Substitutions in a minibinder against a Brochothrix DUF1462 protein

The target was a DUF1462 domain-containing protein from Brochothrix.

Target sequence: MKKNVDFFVYGATILCPSCVNMPSSKDTEEWLRAAIGRKFPDQLFSVTYIDIYSPPEDDIHLNMAHQIIEEDLFYPVVVVDNEILTEGQPRLKKVYRYMEDNGYTPVSRKKENVI

Starting binder, 94 residues: GGLSAEEEIEKRELLGFLLFLLDQAADAGALEEARKAVERFRESFLKFGLSVEIAREIIRQALEEVKDDEENKDIFKEAEKLLEEFIKELEAAN

Predicted structure:
């Protein structure tokens, strides 16, 4: 039986005045959700953003947020099945491989402009 | 000689941004998206006042990360060409 894949993107605001026009960890979460949806249409999954300084109260998220802070991991950190998949900017290839390994069927679409 | 703590954060964020832009271009599958990606990176990098040496290191690391992706080779070769041109522009503005 295929289980739904649930990604959690842990992150925080970087204190970097010159970085304001670059994607935040939250932006990365949103873009990752959209990319997965395009690659694996009509197949249930989720992507959820977790602020490491204000995590949900449940133990799993609290422990992961604490680990990221304590170990000074490079966020965004992508977590699935309570394991770190990537730290730092996620690579789509690795995320897609995880989905395929869990029974999701990718579309075979040609890479072309919208034109 | 090394980077200040602030410069290390800036370098890391810019590397992540370049990799993000390259992944978006590859996902779109068009050379025009590679050109847009490099232009966005160029515009962002210039706001930081960082050295050309930092630009080279960011670009080298990003291109190393994508070098073995045969499926998207044409996209990344176009980006590589444009990123090398950007480095030359930075060197000439010295």
């Amino acid at each position: 039986m295929k289980k739904n894949v649930d990604f959690f993107v842990y992150g925080a605001t970087i204190l970097c005045p010159s970085c304001v026009n670059m994607p935040s960890s939250k932006d990365t979460e949103e873009w990752l959700r959209a990319a997965i949806g395009r690659k694996f249409p009509d197949q249930l999954f989720s992507v959820t953003y977790i602020d490491i300084y204000s995590p949900p109260e449940d133990d799993i998220h609290l422990n992961m947020a604490h680990q990221i802070i304590e170990e000074d991991l490079f966020y965004p950190v992508v977590v699935v099945d309570n394991e770190i998949l990537t730290e730092g900017q996620p690579r789509l290839k690795k995320v897609y491989r995880y989905m395929e390994d869990n029974g999701y069927t990718p579309v075979s679409r040609k890479k072309e402009n919208v034109i | 000689g090394g980077l200040s703590a602030e410069e290390e954060i800036e370098k890391r964020e810019l590397l992540g941004f370049l990799l993000f832009l390259l992944d978006q271009a590859a996902d779109a599958g068009a050379l025009e998206e590679a050109r847009k990606a490099v232009e966005r990176f160029r515009e962002s990098f210039l706001k930081f006042g960082l050295s050309v040496e930092i630009a080279r290191e960011i670009i080298r690391q990003a291109l190393e990360e994508v070098k073995d992706d045969e499926e998207n080779k044409d996209i990344f070769k176009e980006a590589e060409k444009l990123l090398e041109e950007f480095i030359k522009e930075l060197e000439a503005a010295n």

All structures and effects of sequence changes described here were computed, not measured.

The first mutant combined E6K and E13L in the binder's first helix. Glu6 had no stable target contact, while Glu13 lay against the target's Ile14 and Cys19. Introducing the pair greatly raised the predicted affinity, and this became the working design. Lys6 stayed clear, Leu13 settled against target Phe74, and binder Arg12 gained a salt bridge to target Glu87. Leucine plausibly suited this hydrophobic surface better than a carboxylate, although neither substitution was tested alone.

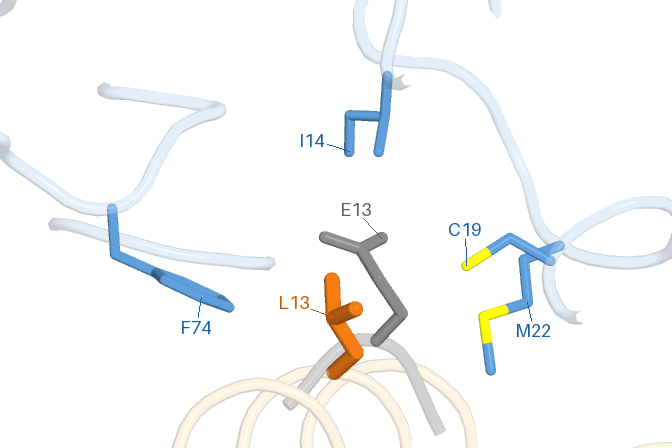
E13L, with the old side chain gray, the new one orange, and target Ile14, Cys19, Met22 and Phe74 blue. Each close-up shows one of several predicted models, with close polar atoms joined by dashes; the text goes by what most predictions agree on, which may be fewer bonds.

Next came D23S with G29Q. Asp23 had touched the target's Trp31 and Leu92, salt-bridged Arg91 and hydrogen-bonded to the Leu92 backbone; Gly29, in a loop, grazed target Arg109. The pair produced much weaker predicted binding and was dropped. Ser23 reached only Trp31, and Gln29 found no steady partner. Losing the aspartate's charge and backbone bond was the likelier cause.

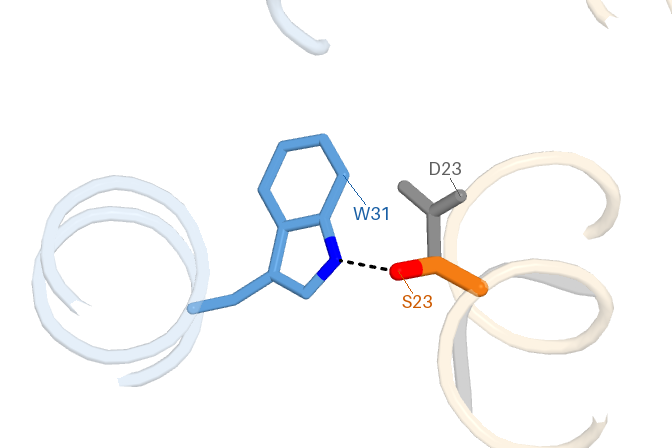
D23S near target Trp31, with the old binder laid onto the new pose.

R12F and F48D were made together. Arg12 had rested on target Phe74 while pairing with Glu87, and Phe48, on the second helix, covered the target's Cys16, Ser18, Cys19 and Met22. With both aboard, predicted affinity fell sharply. Phe12 kept Phe74 but could form no salt bridge, and Asp48 touched only Ser18. A short, charged side chain was probably a poor cover for those sulfur-bearing residues.

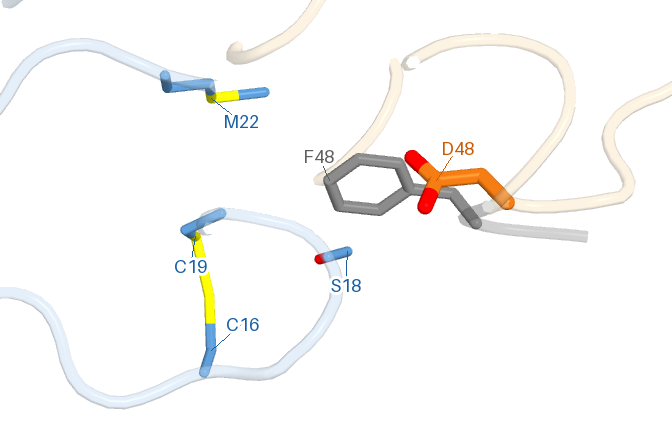
F48D with target Cys16, Ser18, Cys19 and Met22.

F48M on its own replaced the ring over that same patch. The model indicated a weakened interface, so Phe48 stayed. Met48 retained Ser18, Cys19 and Met22 but missed Cys16, and binder Asp27 lost its salt bridge to target Arg38. Hydrophobicity alone seemed insufficient, with the broad ring probably fitting better.

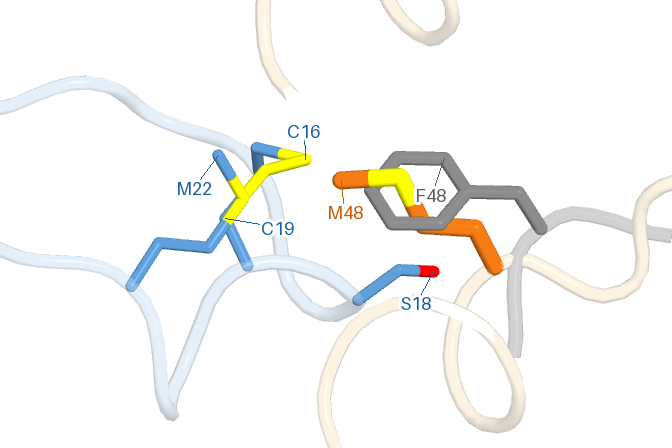
F48M with target Cys16, Ser18, Cys19 and Met22.

A26P and V66P fell in the first and third helices. The Ala26 backbone had hydrogen-bonded to target Arg109, and Val66 brushed target Arg91. Introducing them lowered the predicted affinity drastically. The model could no longer place the binder with confidence, so no contacts could be read. Proline lacks the amide hydrogen that helices rely on, and either substitution may have distorted the fold.

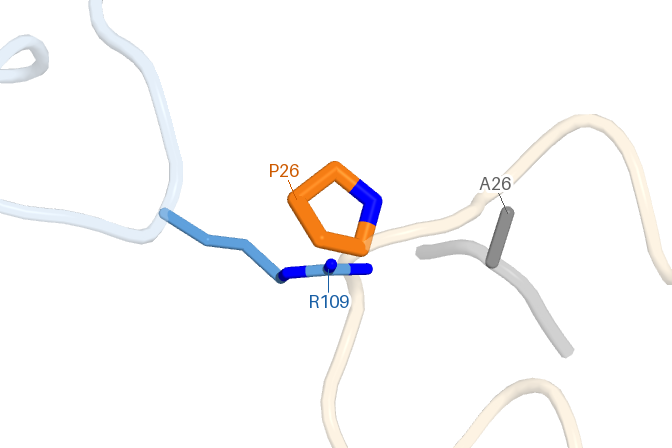
A26P near target Arg109, with the mutant laid onto the earlier design's pose.

L19G removed a first-helix side chain that had leaned on target Arg91. It produced tighter predicted binding and was carried into the working design. The Gly19 backbone now hydrogen-bonded to Arg91, and binder Asp27 came against target Trp31. Although glycine usually costs helix stability, here it apparently gave the arginine room to reach the main chain.

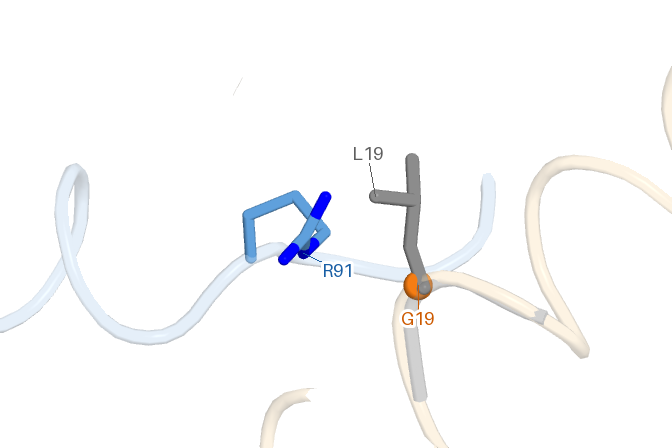
L19G with target Arg91.

D27V altered the aspartate that touched the target's Trp31 and salt-bridged Arg38. With valine there, predicted affinity held about steady, and the working design was unchanged. Val27 simply packed against Arg38, suggesting that the salt bridge was dispensable or that nonpolar contact made up for it.

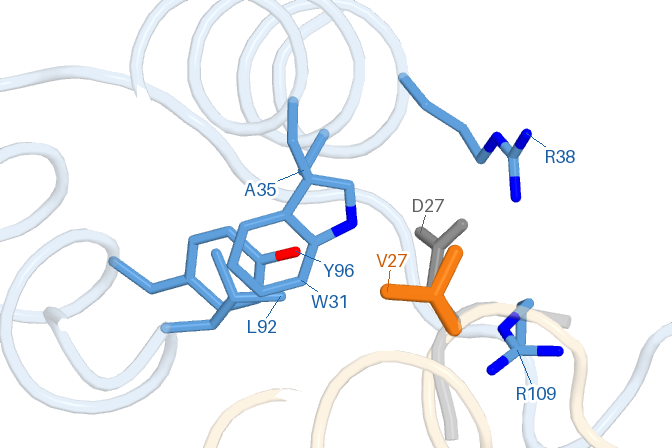
D27V with target Trp31, Ala35, Arg38, Leu92, Tyr96 and Arg109.

Another mutant paired F17V with A62G. Phe17, on the first helix, had spanned the target's Asn21, Met22 and Pro23, whereas Ala62, on the third, only skimmed Arg91. The modelled interface weakened, and neither was kept. Val17 reached only Met22, Gly62 remained marginal, and the Gly19 bond to Arg91 disappeared. Valine was probably too small to cover the loop, though glycine could also have loosened its helix.

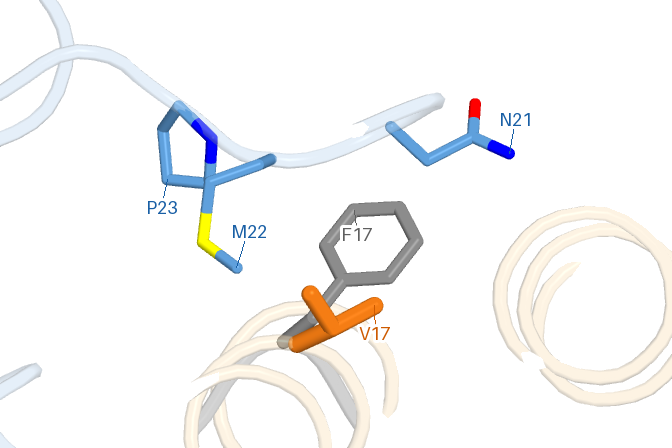
F17V with target Asn21, Met22 and Pro23.

F20M changed the first-helix ring lying against the target's Pro23, Trp31 and Gln89. Introducing it lowered the predicted affinity, and it was discarded. Met20 touched the same residues, so its own contacts did not explain the loss, although binder Glu71 lost a salt bridge to target Lys39. A flat, rigid ring may fit better between proline and tryptophan.

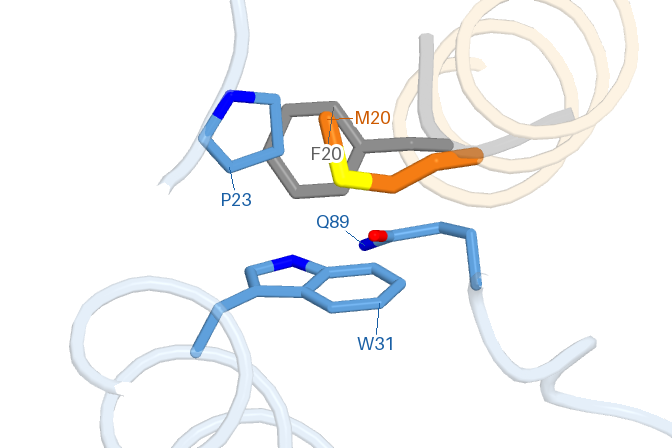
F20M with target Pro23, Trp31 and Gln89.

G19E was then combined with E71R. Gly19 had its backbone bond to target Arg91, and Glu71, in a loop, paired with the target's Lys39 and hydrogen-bonded to Arg109. The result was far weaker predicted binding. Neither new residue held a steady contact, and binder Asp23 lost its bonds to target Arg91 and Leu92. Glu19 may have crowded Arg91, while Arg71 brought positive charge to a basic patch; either could have been responsible.

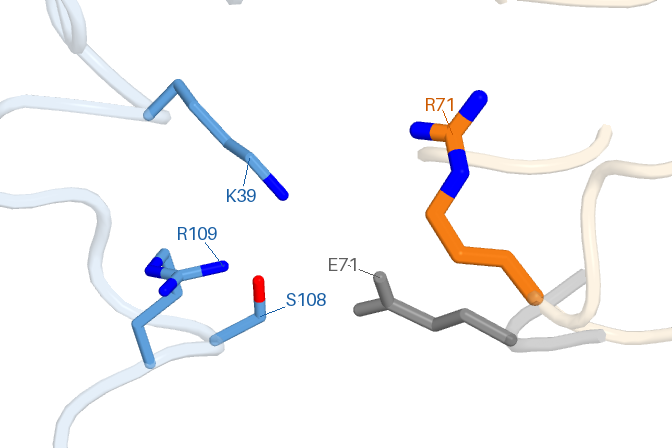
E71R with target Lys39, Ser108 and Arg109.

K47A shortened a second-helix residue whose backbone hydrogen-bonded to target Ser18. With alanine in place, predicted affinity stayed about level, and the substitution was not adopted. The bond survived, as one might expect of a main-chain contact.

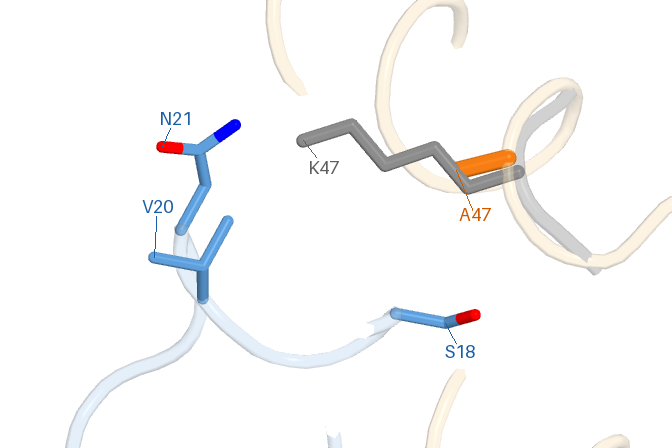
K47A with target Ser18, Val20 and Asn21.

F20L returned to the ring against the target's Pro23, Trp31 and Gln89. The model pointed to a weaker interface, so phenylalanine remained. Leu20 kept Pro23 and Trp31 but lost Gln89, and binder Phe17 slipped off target Asn21. Taken with the methionine result, this suggested a preference for aromatic shape over general hydrophobicity.

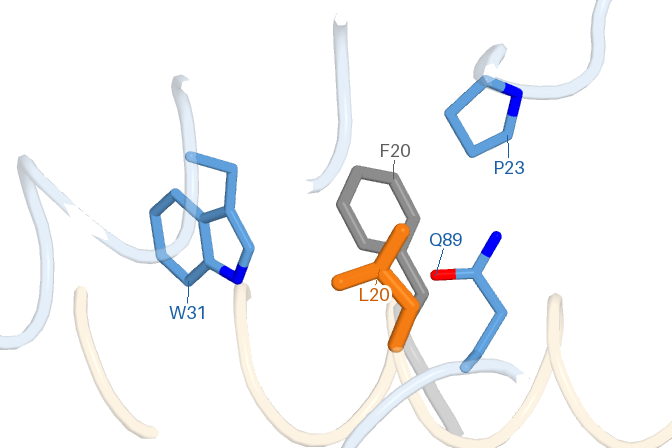
F20L with target Pro23, Trp31 and Gln89.

L14M exchanged a first-helix leucine that sat on target Met22. Introducing it left the predicted affinity much the same, and the working design stood. Met14 made the same contact, so either nonpolar side chain appeared adequate.

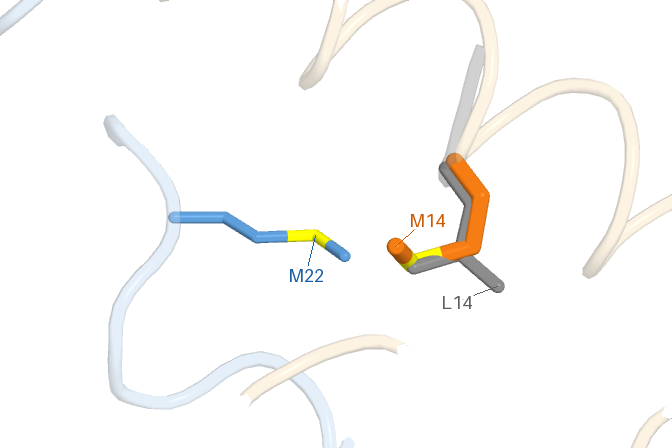
L14M with target Met22.

G16L and F17Q changed neighbors on that helix. Gly16 had just reached target Gln89, and Phe17 covered the target's Asn21, Met22 and Pro23. Together they produced much weaker predicted binding. Leu16 merely grazed target Phe74, Gly88 and Gln89, Gln17 kept only Met22, and backbone bonds from binder Gly19, Lys47 and Glu71 were lost. Removing the ring probably cost packing again, and the added bulk at 16 may have hindered close approach.

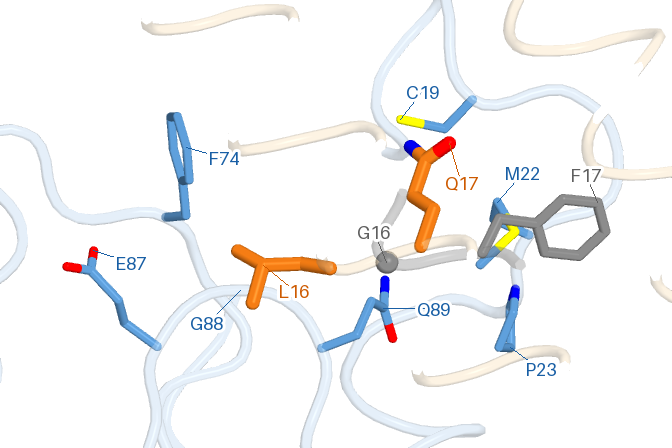
F17Q and G16L with target Cys19, Met22, Pro23, Phe74, Glu87, Gly88 and Gln89.

Q24L was paired with G29W. Gln24, on the first helix, had rested on target Trp31, and Gly29 lay just within reach of target Arg109. With both present, predicted affinity hardly moved, and neither was retained. Leu24 kept Trp31, while Trp29 spread over the target's Arg109, Lys110 and Lys111. Packing against this possibly mobile tail may have been worth little, or was offset by contacts lost at binder Asp27 and Glu71.

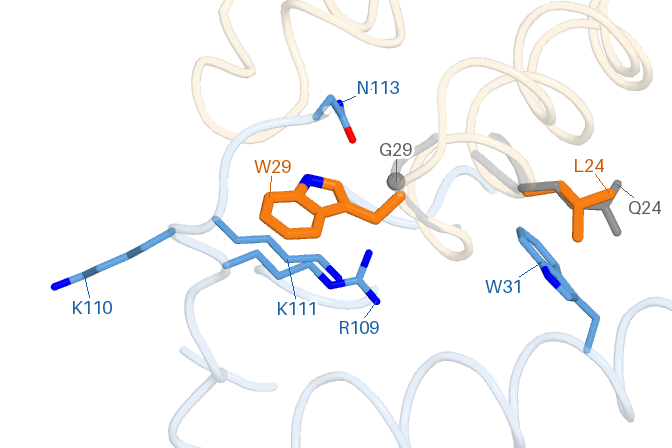
G29W and Q24L with target Trp31, Arg109, Lys110, Lys111 and Asn113.

R12F reappeared alongside F48M. Arg12 had touched target Phe74 and bonded to both the side chain and backbone of Glu87; Phe48 now covered the target's Ser18, Cys19 and Met22. The modelled interface weakened, and the pair was dropped. Phe12 touched Phe74 and Gly88 without the polar bonds, and Met48 lost Cys19. Because F48M had been unfavorable alone, the cost of R12F remained uncertain. The drop was milder than with R12F and F48D, hinting that methionine was better tolerated than aspartate, though the working design had since changed.

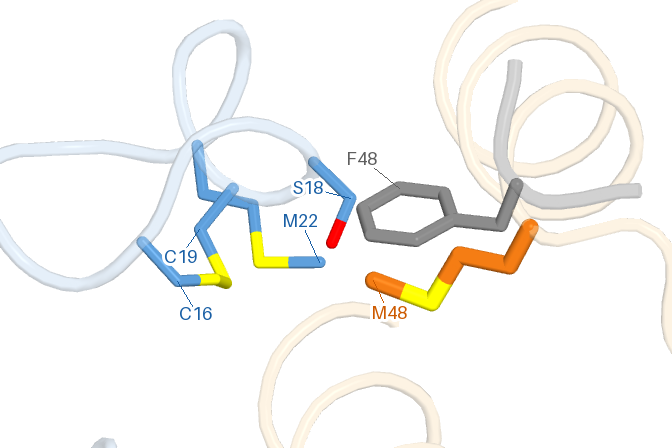
F48M with target Cys16, Ser18, Cys19 and Met22.

L13F came with S44G. Leu13 had packed against target Phe74, and Ser44, on the second helix, lightly touched the target's Asn21 and Met22. Introducing the pair lowered the predicted affinity, so it was not kept. Phe13 added target Cys19 and Met22 to its contacts, while Gly44 only brushed Met22. The wider packing did not explain the decline; the ring may have been too bulky, or glycine may have destabilized its helix.

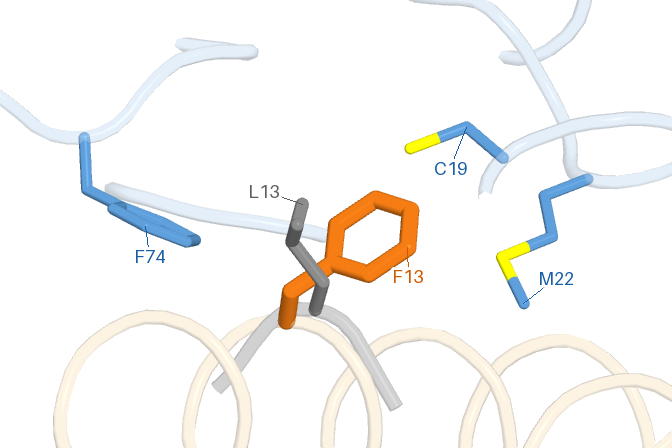
L13F with target Cys19, Met22 and Phe74.

The best design overall carried E6K, E13L and L19G. Its interface was confidently modelled, and it was predicted to bind far better than the starting binder.

Final sequence: GGLSAKEEIEKRLLLGFLGFLLDQAADAGALEEARKAVERFRESFLKFGLSVEIAREIIRQALEEVKDDEENKDIFKEAEKLLEEFIKELEAAN

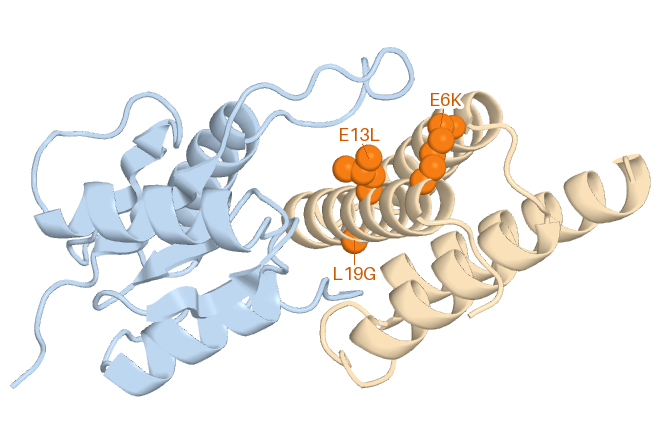
The final complex, with the target pale blue, the binder pale orange, and side chains that differ from the start as orange spheres.

For this target, the predictions favored a binder whose first helix presented a nonpolar face flanked by charges. Phenylalanine was preferred at binder position 20, against target Pro23 and Trp31, and at 48, over Cys19 and Met22. Paired substitutions also pointed to phenylalanine at 17, across the target's Asn21 to Pro23, and leucine at 13, against Phe74. Glycine at 19 was favored, apparently for exposing the backbone to target Arg91.

The favored design also matched the target's charges, with binder Arg12 facing Glu87, Asp23 and Glu65 facing Arg91, and Glu71 facing Lys39, though none of these was tested alone. Positions 14, 27 and 47 tolerated the substitutions tried, as did 24 and 29 when changed together. The predictions argued against replacing the interface phenylalanines, removing or reversing the acidic charges at 23 and 71, crowding positions 16 and 19, and putting proline in the helices.